A binder for this site faces a mixed chemical problem. The target, a phasin family protein from Ectothiorhodospiraceae, presents long helices on which valines, leucines and tyrosines lie among glutamines and charged groups. The binder, a 93-residue miniprotein, must cover the nonpolar patches with its helices without stranding polar atoms away from water.

Target sequence: MMNSDTVNQFQSQIESTIAGPARAYASLVLDHFEQLTNLQLETVKGYTETGLKQTRAALDVKGPSDVQAYVESQQKVAKELGERVKNDVEKVTALNQTFAQNVQKVTQDSAQSVSKATQEGARKATQAAAKTQ

Starting binder: SVALQLLQLYLLFRLFITFQKIIIIIILIIVLRYDDDDDDGDGDDDEEVEEIEDLASSLLRSLDDVEEEVLDFFVRAIDKEEEEEEEEEEKEE

Computed backbone of the complex, before any changes:
Amino acid sequence: MMNSDTVNQFQSQIESTIAGPARAYASLVLDHFEQLTNLQLETVKGYTETGLKQTRAALDVKGPSDVQAYVESQQKVAKELGERVKNDVEKVTALNQTFAQNVQKVTQDSAQSVSKATQEGARKATQAAAKTQ
Amino acid sequence: SVALQLLQLYLLFRLFITFQKIIIIIILIIVLRYDDDDDDGDGDDDEEVEEIEDLASSLLRSLDDVEEEVLDFFVRAIDKEEEEEEEEEEKEE
Repeated sequence: MMNSDTVNQFQSQIESTIAGPARAYASLVLDHFEQLTNLQLETVKGYTETGLKQTRAALDVKGPSDVQAYVESQQKVAKELGERVKNDVEKVTALNQTFAQNVQKVTQDSAQSVSKATQEGARKATQAAAKTQ
Repeated sequence: SVALQLLQLYLLFRLFITFQKIIIIIILIIVLRYDDDDDDGDGDDDEEVEEIEDLASSLLRSLDDVEEEVLDFFVRAIDKEEEEEEEEEEKEE
């Protein structure tokens, strides 16, 4: 009952409907994780560099006029950091939207593969019935 | 998972703001002690102390303003993500 054509067709249906989509989803998750990790490392690096620069500037404060210059500089840095954080939120949002779109595409392609396998199964059953007469 | 990613960004921002607050307080303490060592004559240094305290207060107020602005932005960003998810679930086409 099982011949090499039947086994090959069964393996092809499993590959196209289960294993292929599973590998595609896994690849998307890994790519997404890599992109988020890179963004996080860049953010931590940027905050660390800013903090070190601010600490070094603080070490140079020696009198009241130095305090005024330091305060004005730190007010500017705080505002720039707030804008950076908003920008980073937009980057995270964009990465998540791209991930969701790619997952939806894999889901649609998988649904098409299932539909095609169902049509081929129905055709083969119809051919077998016709041969029996 | 989106909320966790946004929370991590917010916590890093909060850590930085707290760090700025600590630094300006340390500067205030150091500068006030340094001025006392220089003035063995008389106690007419209150005007410089008040000036430095006003500057530190101005920075702390600016940091609170930025913190409030960023918090409001984060809350809106989370609410927008939830609204978009609900809208997508309601579409049948």

All structures and binding effects here are computed, and only experiments could confirm them. Each step mutates the reference, meaning the best binder so far, and is compared with it.

## Step 1: Q5N/F16L/I24F/F74W

Binder Q5 touches target L36 and V92 and hydrogen-bonds to N96, while F16 lies against target T50, Q54, V77 and L81. Binder I24 grazes target V71, and F74 covers target V85 and V89. What follows from resizing all four?

Result: Predicted binding is essentially unchanged, so the reference stays. L16 meets target Y47 and L81, and F24 reaches Y70 and V71, but N5 loses the hydrogen bond and W74 only brushes V89. Gains and losses may cancel.

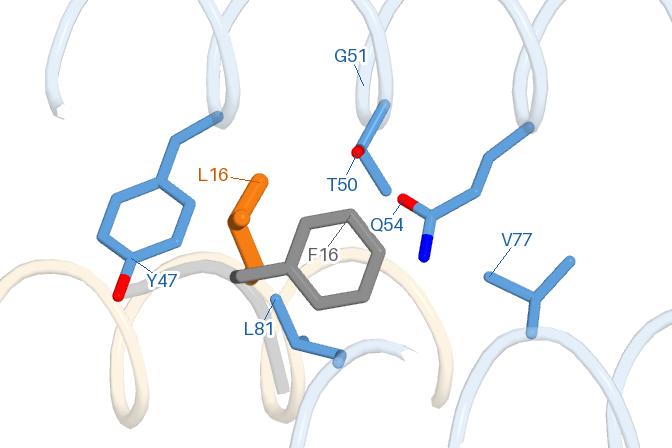
F16L near target Y47, Q54, V77 and L81, with the old side chain gray, the new one orange and target residues blue. These views use one predicted model apiece and draw its polar contacts as dashes; only those that persist from model to model count as bonds in the text.

## Step 2: I24Y

Binder I24 makes only glancing contact with target V71. How does a tyrosine fare here?

Result: The modelled interface deteriorates sharply. Y24 rests against V71, but binder I23 loses target Y70. Phenylalanine appeared tolerable in step 1, so the hydroxyl may be the problem, although the other mutations there could have masked a cost of bulk.

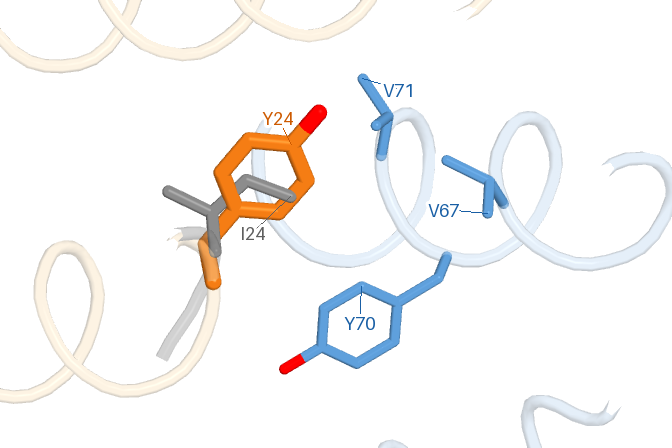
I24Y beside target V67, Y70 and V71.

## Step 3: F16V

The ring of binder F16 spans target T50, Q54, V77 and L81. What happens with a much smaller nonpolar side chain?

Result: Predicted binding is improved, and F16V enters the reference. V16 sits against target Y47 and L81. Binder L9 gains target T43, I24 gains Y70, and Q20 bonds to the backbone of Q74, though binder S62 no longer packs against target Q75. Removing the ring may let the first helix settle more snugly.

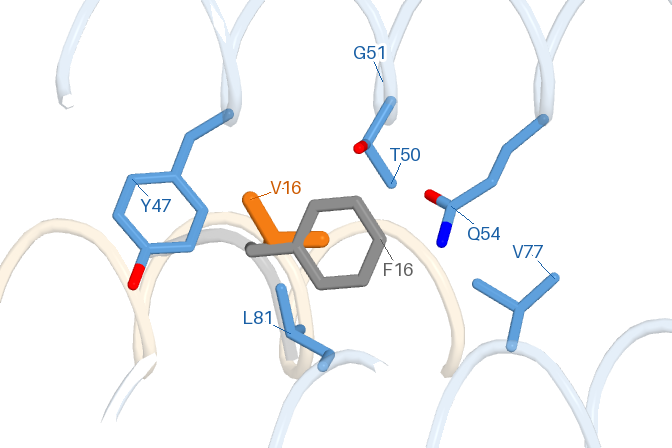
F16V among target Y47, T50, Q54, V77 and L81.

## Step 4: G43K

Binder G43, on the second helix, has no lasting contact with the target. Does a long, positively charged side chain matter here?

Result: Predicted binding stays about the same, and the mutation is not kept. K43 finds no steady partner either, which probably explains the indifference.

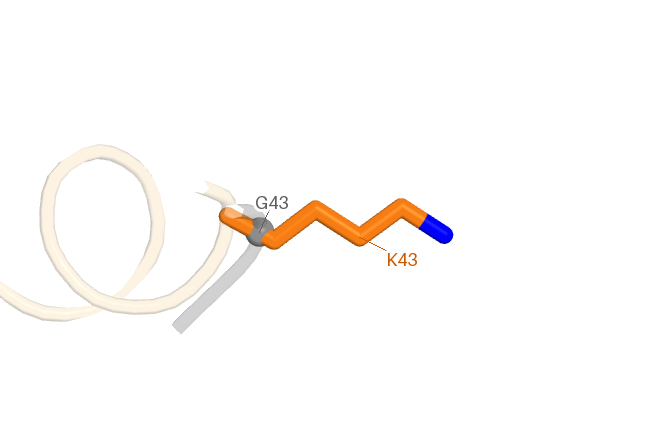
G43K, with no target residue near enough to be drawn.

## Step 5: I23N

Binder I23 leans on the ring of target Y70. What does a polar amide do in its place?

Result: This mutation is expected to enhance affinity and is carried forward. N23 lies against target A58, while binder F19 loses target G51. No new hydrogen bond appears, and the contacts do not explain the gain.

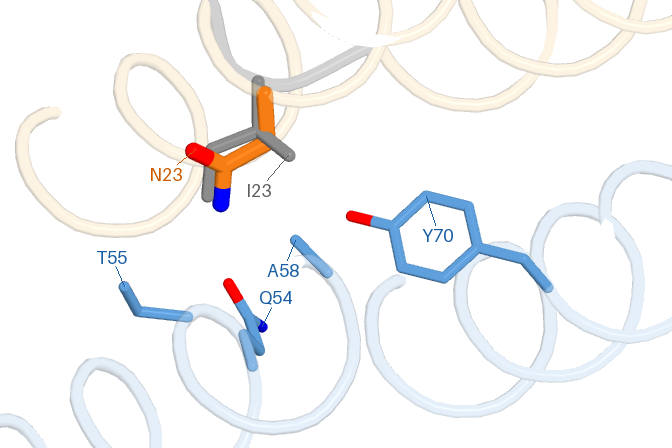
I23N near target Q54, T55, A58 and Y70.

## Step 6: F73Y

Binder F73 rests on target K86 and V89. What is the effect of adding a hydroxyl to its ring?

Result: Predicted binding is effectively unchanged, and F73 stays. Y73 keeps the same partners, although binder V70 loses target V85. The shared ring probably does the work.

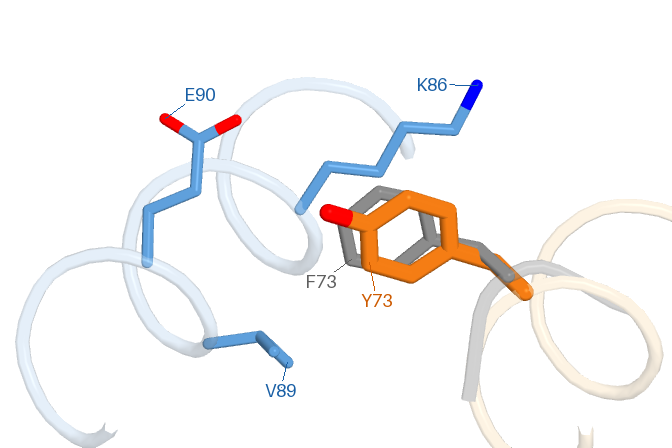
F73Y beside target K86, V89 and E90.

## Step 7: L59Q

Binder L59 nestles among target V71, Q74 and Q75. How does glutamine suit this partly polar setting?

Result: Predicted binding is greatly reduced. Q59 hydrogen-bonds to Q74 and Q75 and still touches V71, but binder S58 and S62 lose their bonds to Q75. The new amide apparently disrupts an existing polar network while giving up leucine's nonpolar surface.

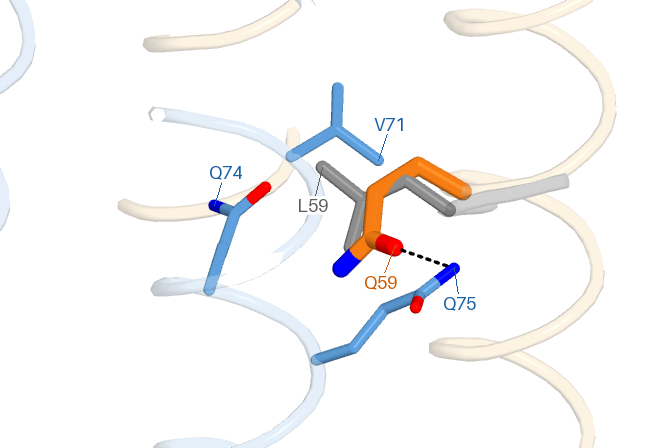
L59Q among target V71, Q74 and Q75.

## Step 8: V2T/Q20M/V31I/E84L

Binder V2 touches target N96, and V31 touches target P64. Binder Q20 contacts target Q54 and hydrogen-bonds to Q74, while E84 hydrogen-bonds to target Q97. What comes of this reshuffling of polar and nonpolar groups?

Result: The modelled interface improves, and all four mutations join the reference. M20 stretches across target Q54, Q74, V77 and A78, and T2 hydrogen-bonds to N96. I31 retains P64, while L84 only skims Q97. Methionine's broad, flexible packing is a plausible contributor, but no mutation is tested alone.

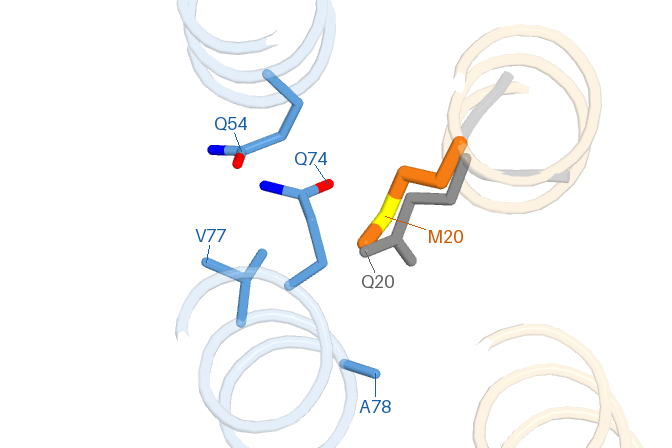
Q20M among target Q54, Q74, V77 and A78.

## Step 9: E48L/L55Q/L59F/L84F

Binder E48 contacts target P64, and L55 covers target V67, Q68 and V71. Binder L59 sits among target V71, Q74 and Q75, and L84 grazes target Q97. How does the second helix take these substitutions?

Result: The set is expected to reduce affinity and is dropped. L48 and F59 keep their partners, and F84 has none. Q55 bonds to the backbone of target Q68 but leaves both valines, and binder S58 and S62 lose their bonds to Q75. Either loss could contribute.

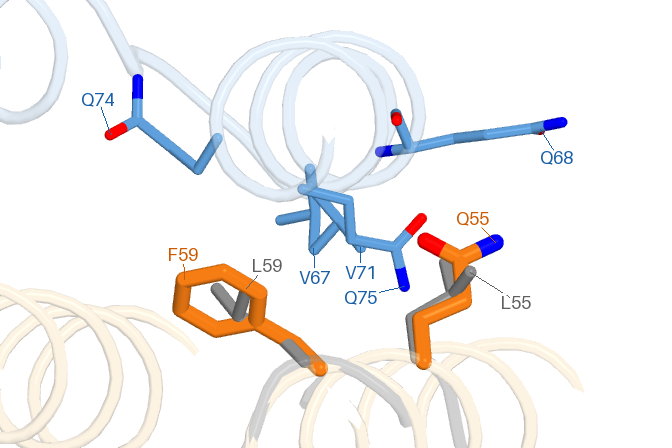
L59F and L55Q facing target V67, Q68, V71, Q74 and Q75.

## Step 10: N23S/L55N/S62Q/L63Y

Binder N23 touches target A58, and L55 lies over target V67, Q68 and V71. Binder S62 hydrogen-bonds to target Q75, and L63 brushes target A78. What does this more polar combination do?

Result: The modelled interface deteriorates. Q62 bonds to the backbone of target Q75 and Y63 to Q74, but N55 retains only V71, S23 makes only faint contact, and binder M20 loses target Q74. The new bonds seemingly fail to repay the lost packing.

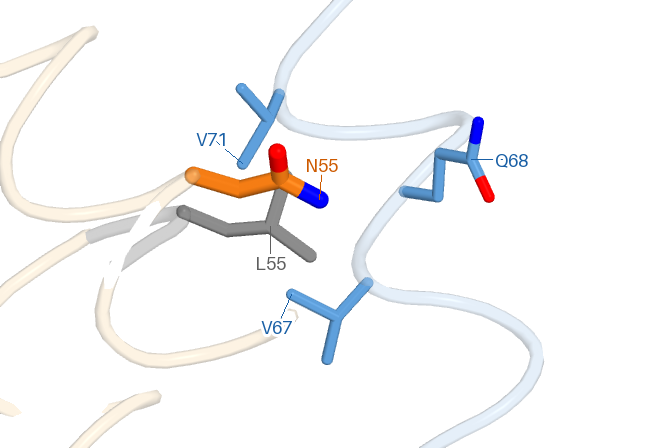
L55N beside target V67, Q68 and V71.

## Step 11: I27L

Binder I27 contacts target A58, V61 and Y70. Does moving the side chain's branch point matter?

Result: Predicted binding is about the same, and I27 remains. L27 gives up A58 but holds V61 and Y70, suggesting that either isomer covers the patch adequately.

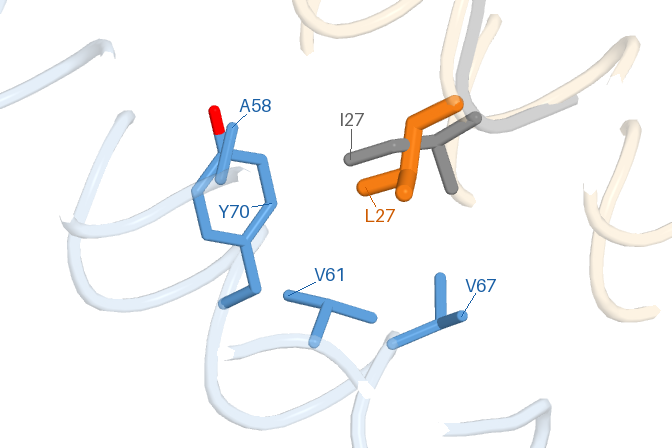
I27L near target A58, V61, V67 and Y70.

## Step 12: L9Y/L12V/E48N/L84M

Binder L9 meets target T43, D88 and V89, and L12 meets target V44 and Y47. Binder E48 touches target P64, and L84 skims target Q97. What results from enlarging one first-helix leucine and shrinking the other, alongside these outlying changes?

Result: Predicted binding is reduced. Y9 trades target V89 for V92, V12 loses V44, and N48 leaves P64, though M84 settles against Q97. Binder Q5, V16 and F74 also lose contacts, so the nonpolar core may fit less well.

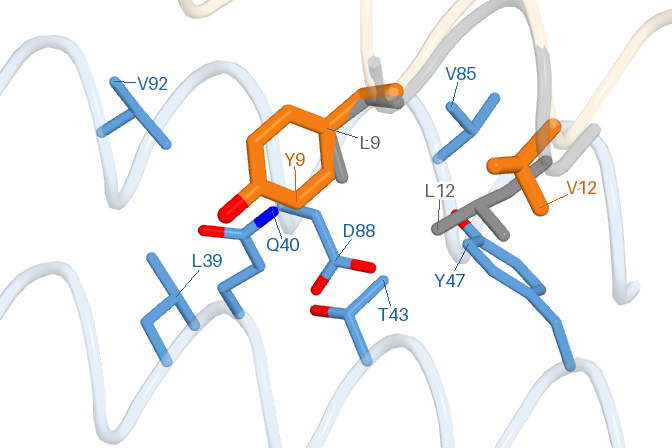
L9Y and L12V near target T43, Y47, V85, D88 and V92.

## Step 13: L9I

Binder L9 sits against target T43, D88 and V89. How does isoleucine compare?

Result: Predicted binding is largely unchanged, so L9 is retained. I9 keeps D88 and V89 but not T43. Binder Q8 gains packing with target Q40, while F74 loses target V85 and V89, suggesting some slack in this region.

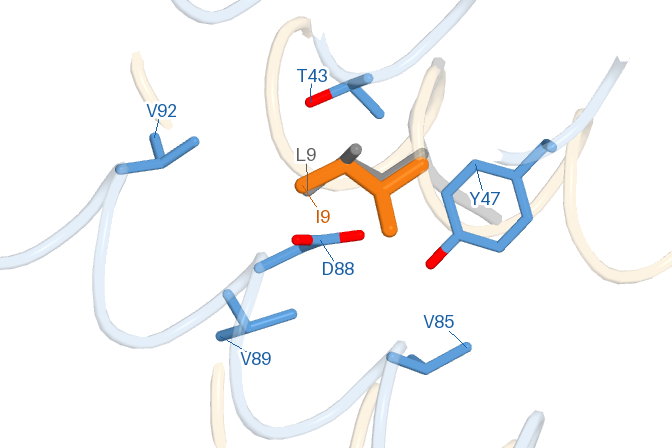
L9I among target T43, V85, D88 and V89.

## Step 14: L6V/V16Q/I27L/F74M

Binder L6 touches target V89, and V16 touches target Y47 and L81. Binder I27 covers target A58, V61 and Y70, and F74 covers target V85 and V89. What happens when these nonpolar residues change together?

Result: The combination is expected to reduce affinity. Q16 keeps its partners and bonds to the backbone of target Y47, but V6 barely reaches V89, M74 loses V85, and binder I17 loses target L81. I27L was neutral alone, so thinner packing or the amide in a nonpolar spot is the likelier cause.

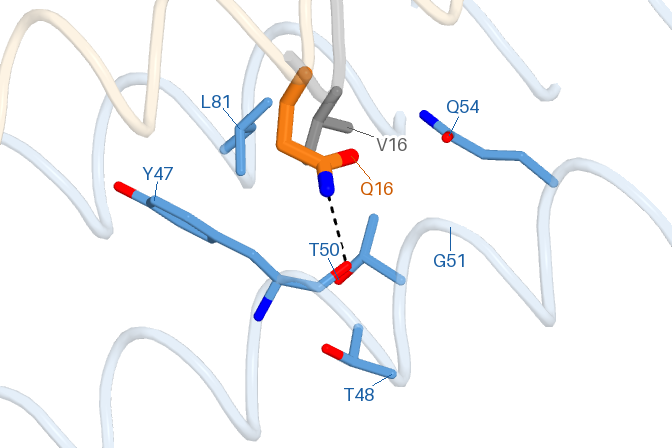
V16Q near target Y47, T50, Q54 and L81.

## Step 15: V16W/E48R/L59Y/F73M

Binder V16 contacts target Y47 and L81, and E48 contacts target P64. Binder L59 meets target V71, Q74 and Q75, and F73 meets target K86 and V89. How does this mostly bulkier set fare?

Result: The modelled interface deteriorates markedly. W16 shifts from L81 toward target T48 and G51, and M73 loses V89. R48 and Y59 keep their partners, but binder S62 loses its bond to target Q75. Crowding at position 16 would agree with step 3, though it is not isolated here.

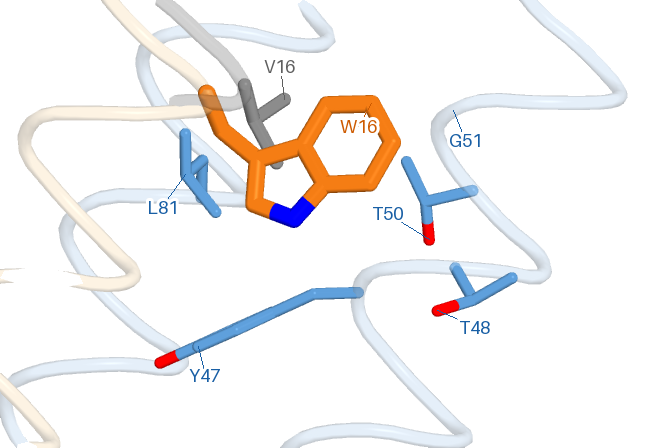
V16W beside target Y47, T48, G51 and L81.

## Step 16: I24E/E48V/L55Y/L59T

Binder I24 rests on target Y70, and E48 on target P64. Binder L55 and L59 together cover target V67, Q68, V71, Q74 and Q75. What follows from replacing all four?

Result: Predicted binding is strongly reduced, and the reference stays. V48 keeps P64, but E24 only grazes the target, Y55 loses V67, and T59 retains just Q74. Poorer cover of the target's valines, with a charge placed nearby, is a likely cause.

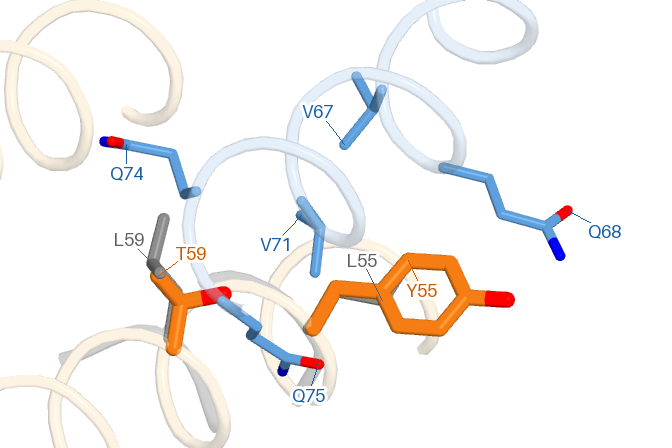
L55Y and L59T facing target V67, Q68, V71, Q74 and Q75.

## What this target wants

The best design is the reference from step 8, carrying V2T/F16V/Q20M/I23N/V31I/E84L. Its interface is modelled with confidence, and its predicted binding is greatly improved over the start.

Final binder: STALQLLQLYLLFRLVITFMKINIIIILIIILRYDDDDDDGDGDDDEEVEEIEDLASSLLRSLDDVEEEVLDFFVRAIDKEEELEEEEEEKEE

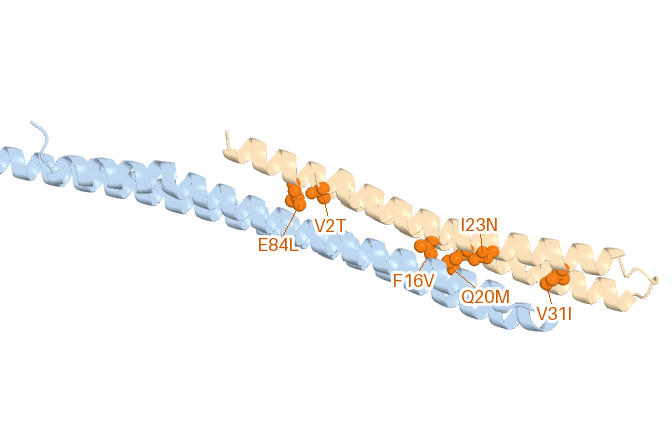
The final complex, with the target pale blue, the binder pale orange and side chains that differ from the start as orange spheres.

The predictions favor a long nonpolar stripe on the binder's first helix. L6, L9, L12 and F13 cover target V89, V44, Y47, L81 and V85, and a small valine suits position 16. Methionine at 20 bridges target Q54 to A78, though its benefit is seen only in combination. Asparagine is preferred to isoleucine at 23, and aliphatic residues at 24, 27 and 31 meet target Y70, V61 and P64.

On the second helix, the models favor leucines at 55 and 59 over target V67 and V71, with S58 and S62 hydrogen-bonding to target Q75. Binder E69 forms a salt bridge with target K86, and the rings of F73 and F74 cover target V89 and V85.

The clearest things to avoid are tyrosine at binder position 24, glutamine at 59 and phenylalanine at 16. Combined mutations also caution against tryptophan at 16 and polar residues at 55. On this surface, extra hydrogen bonds are generally not predicted to compensate for lost nonpolar packing.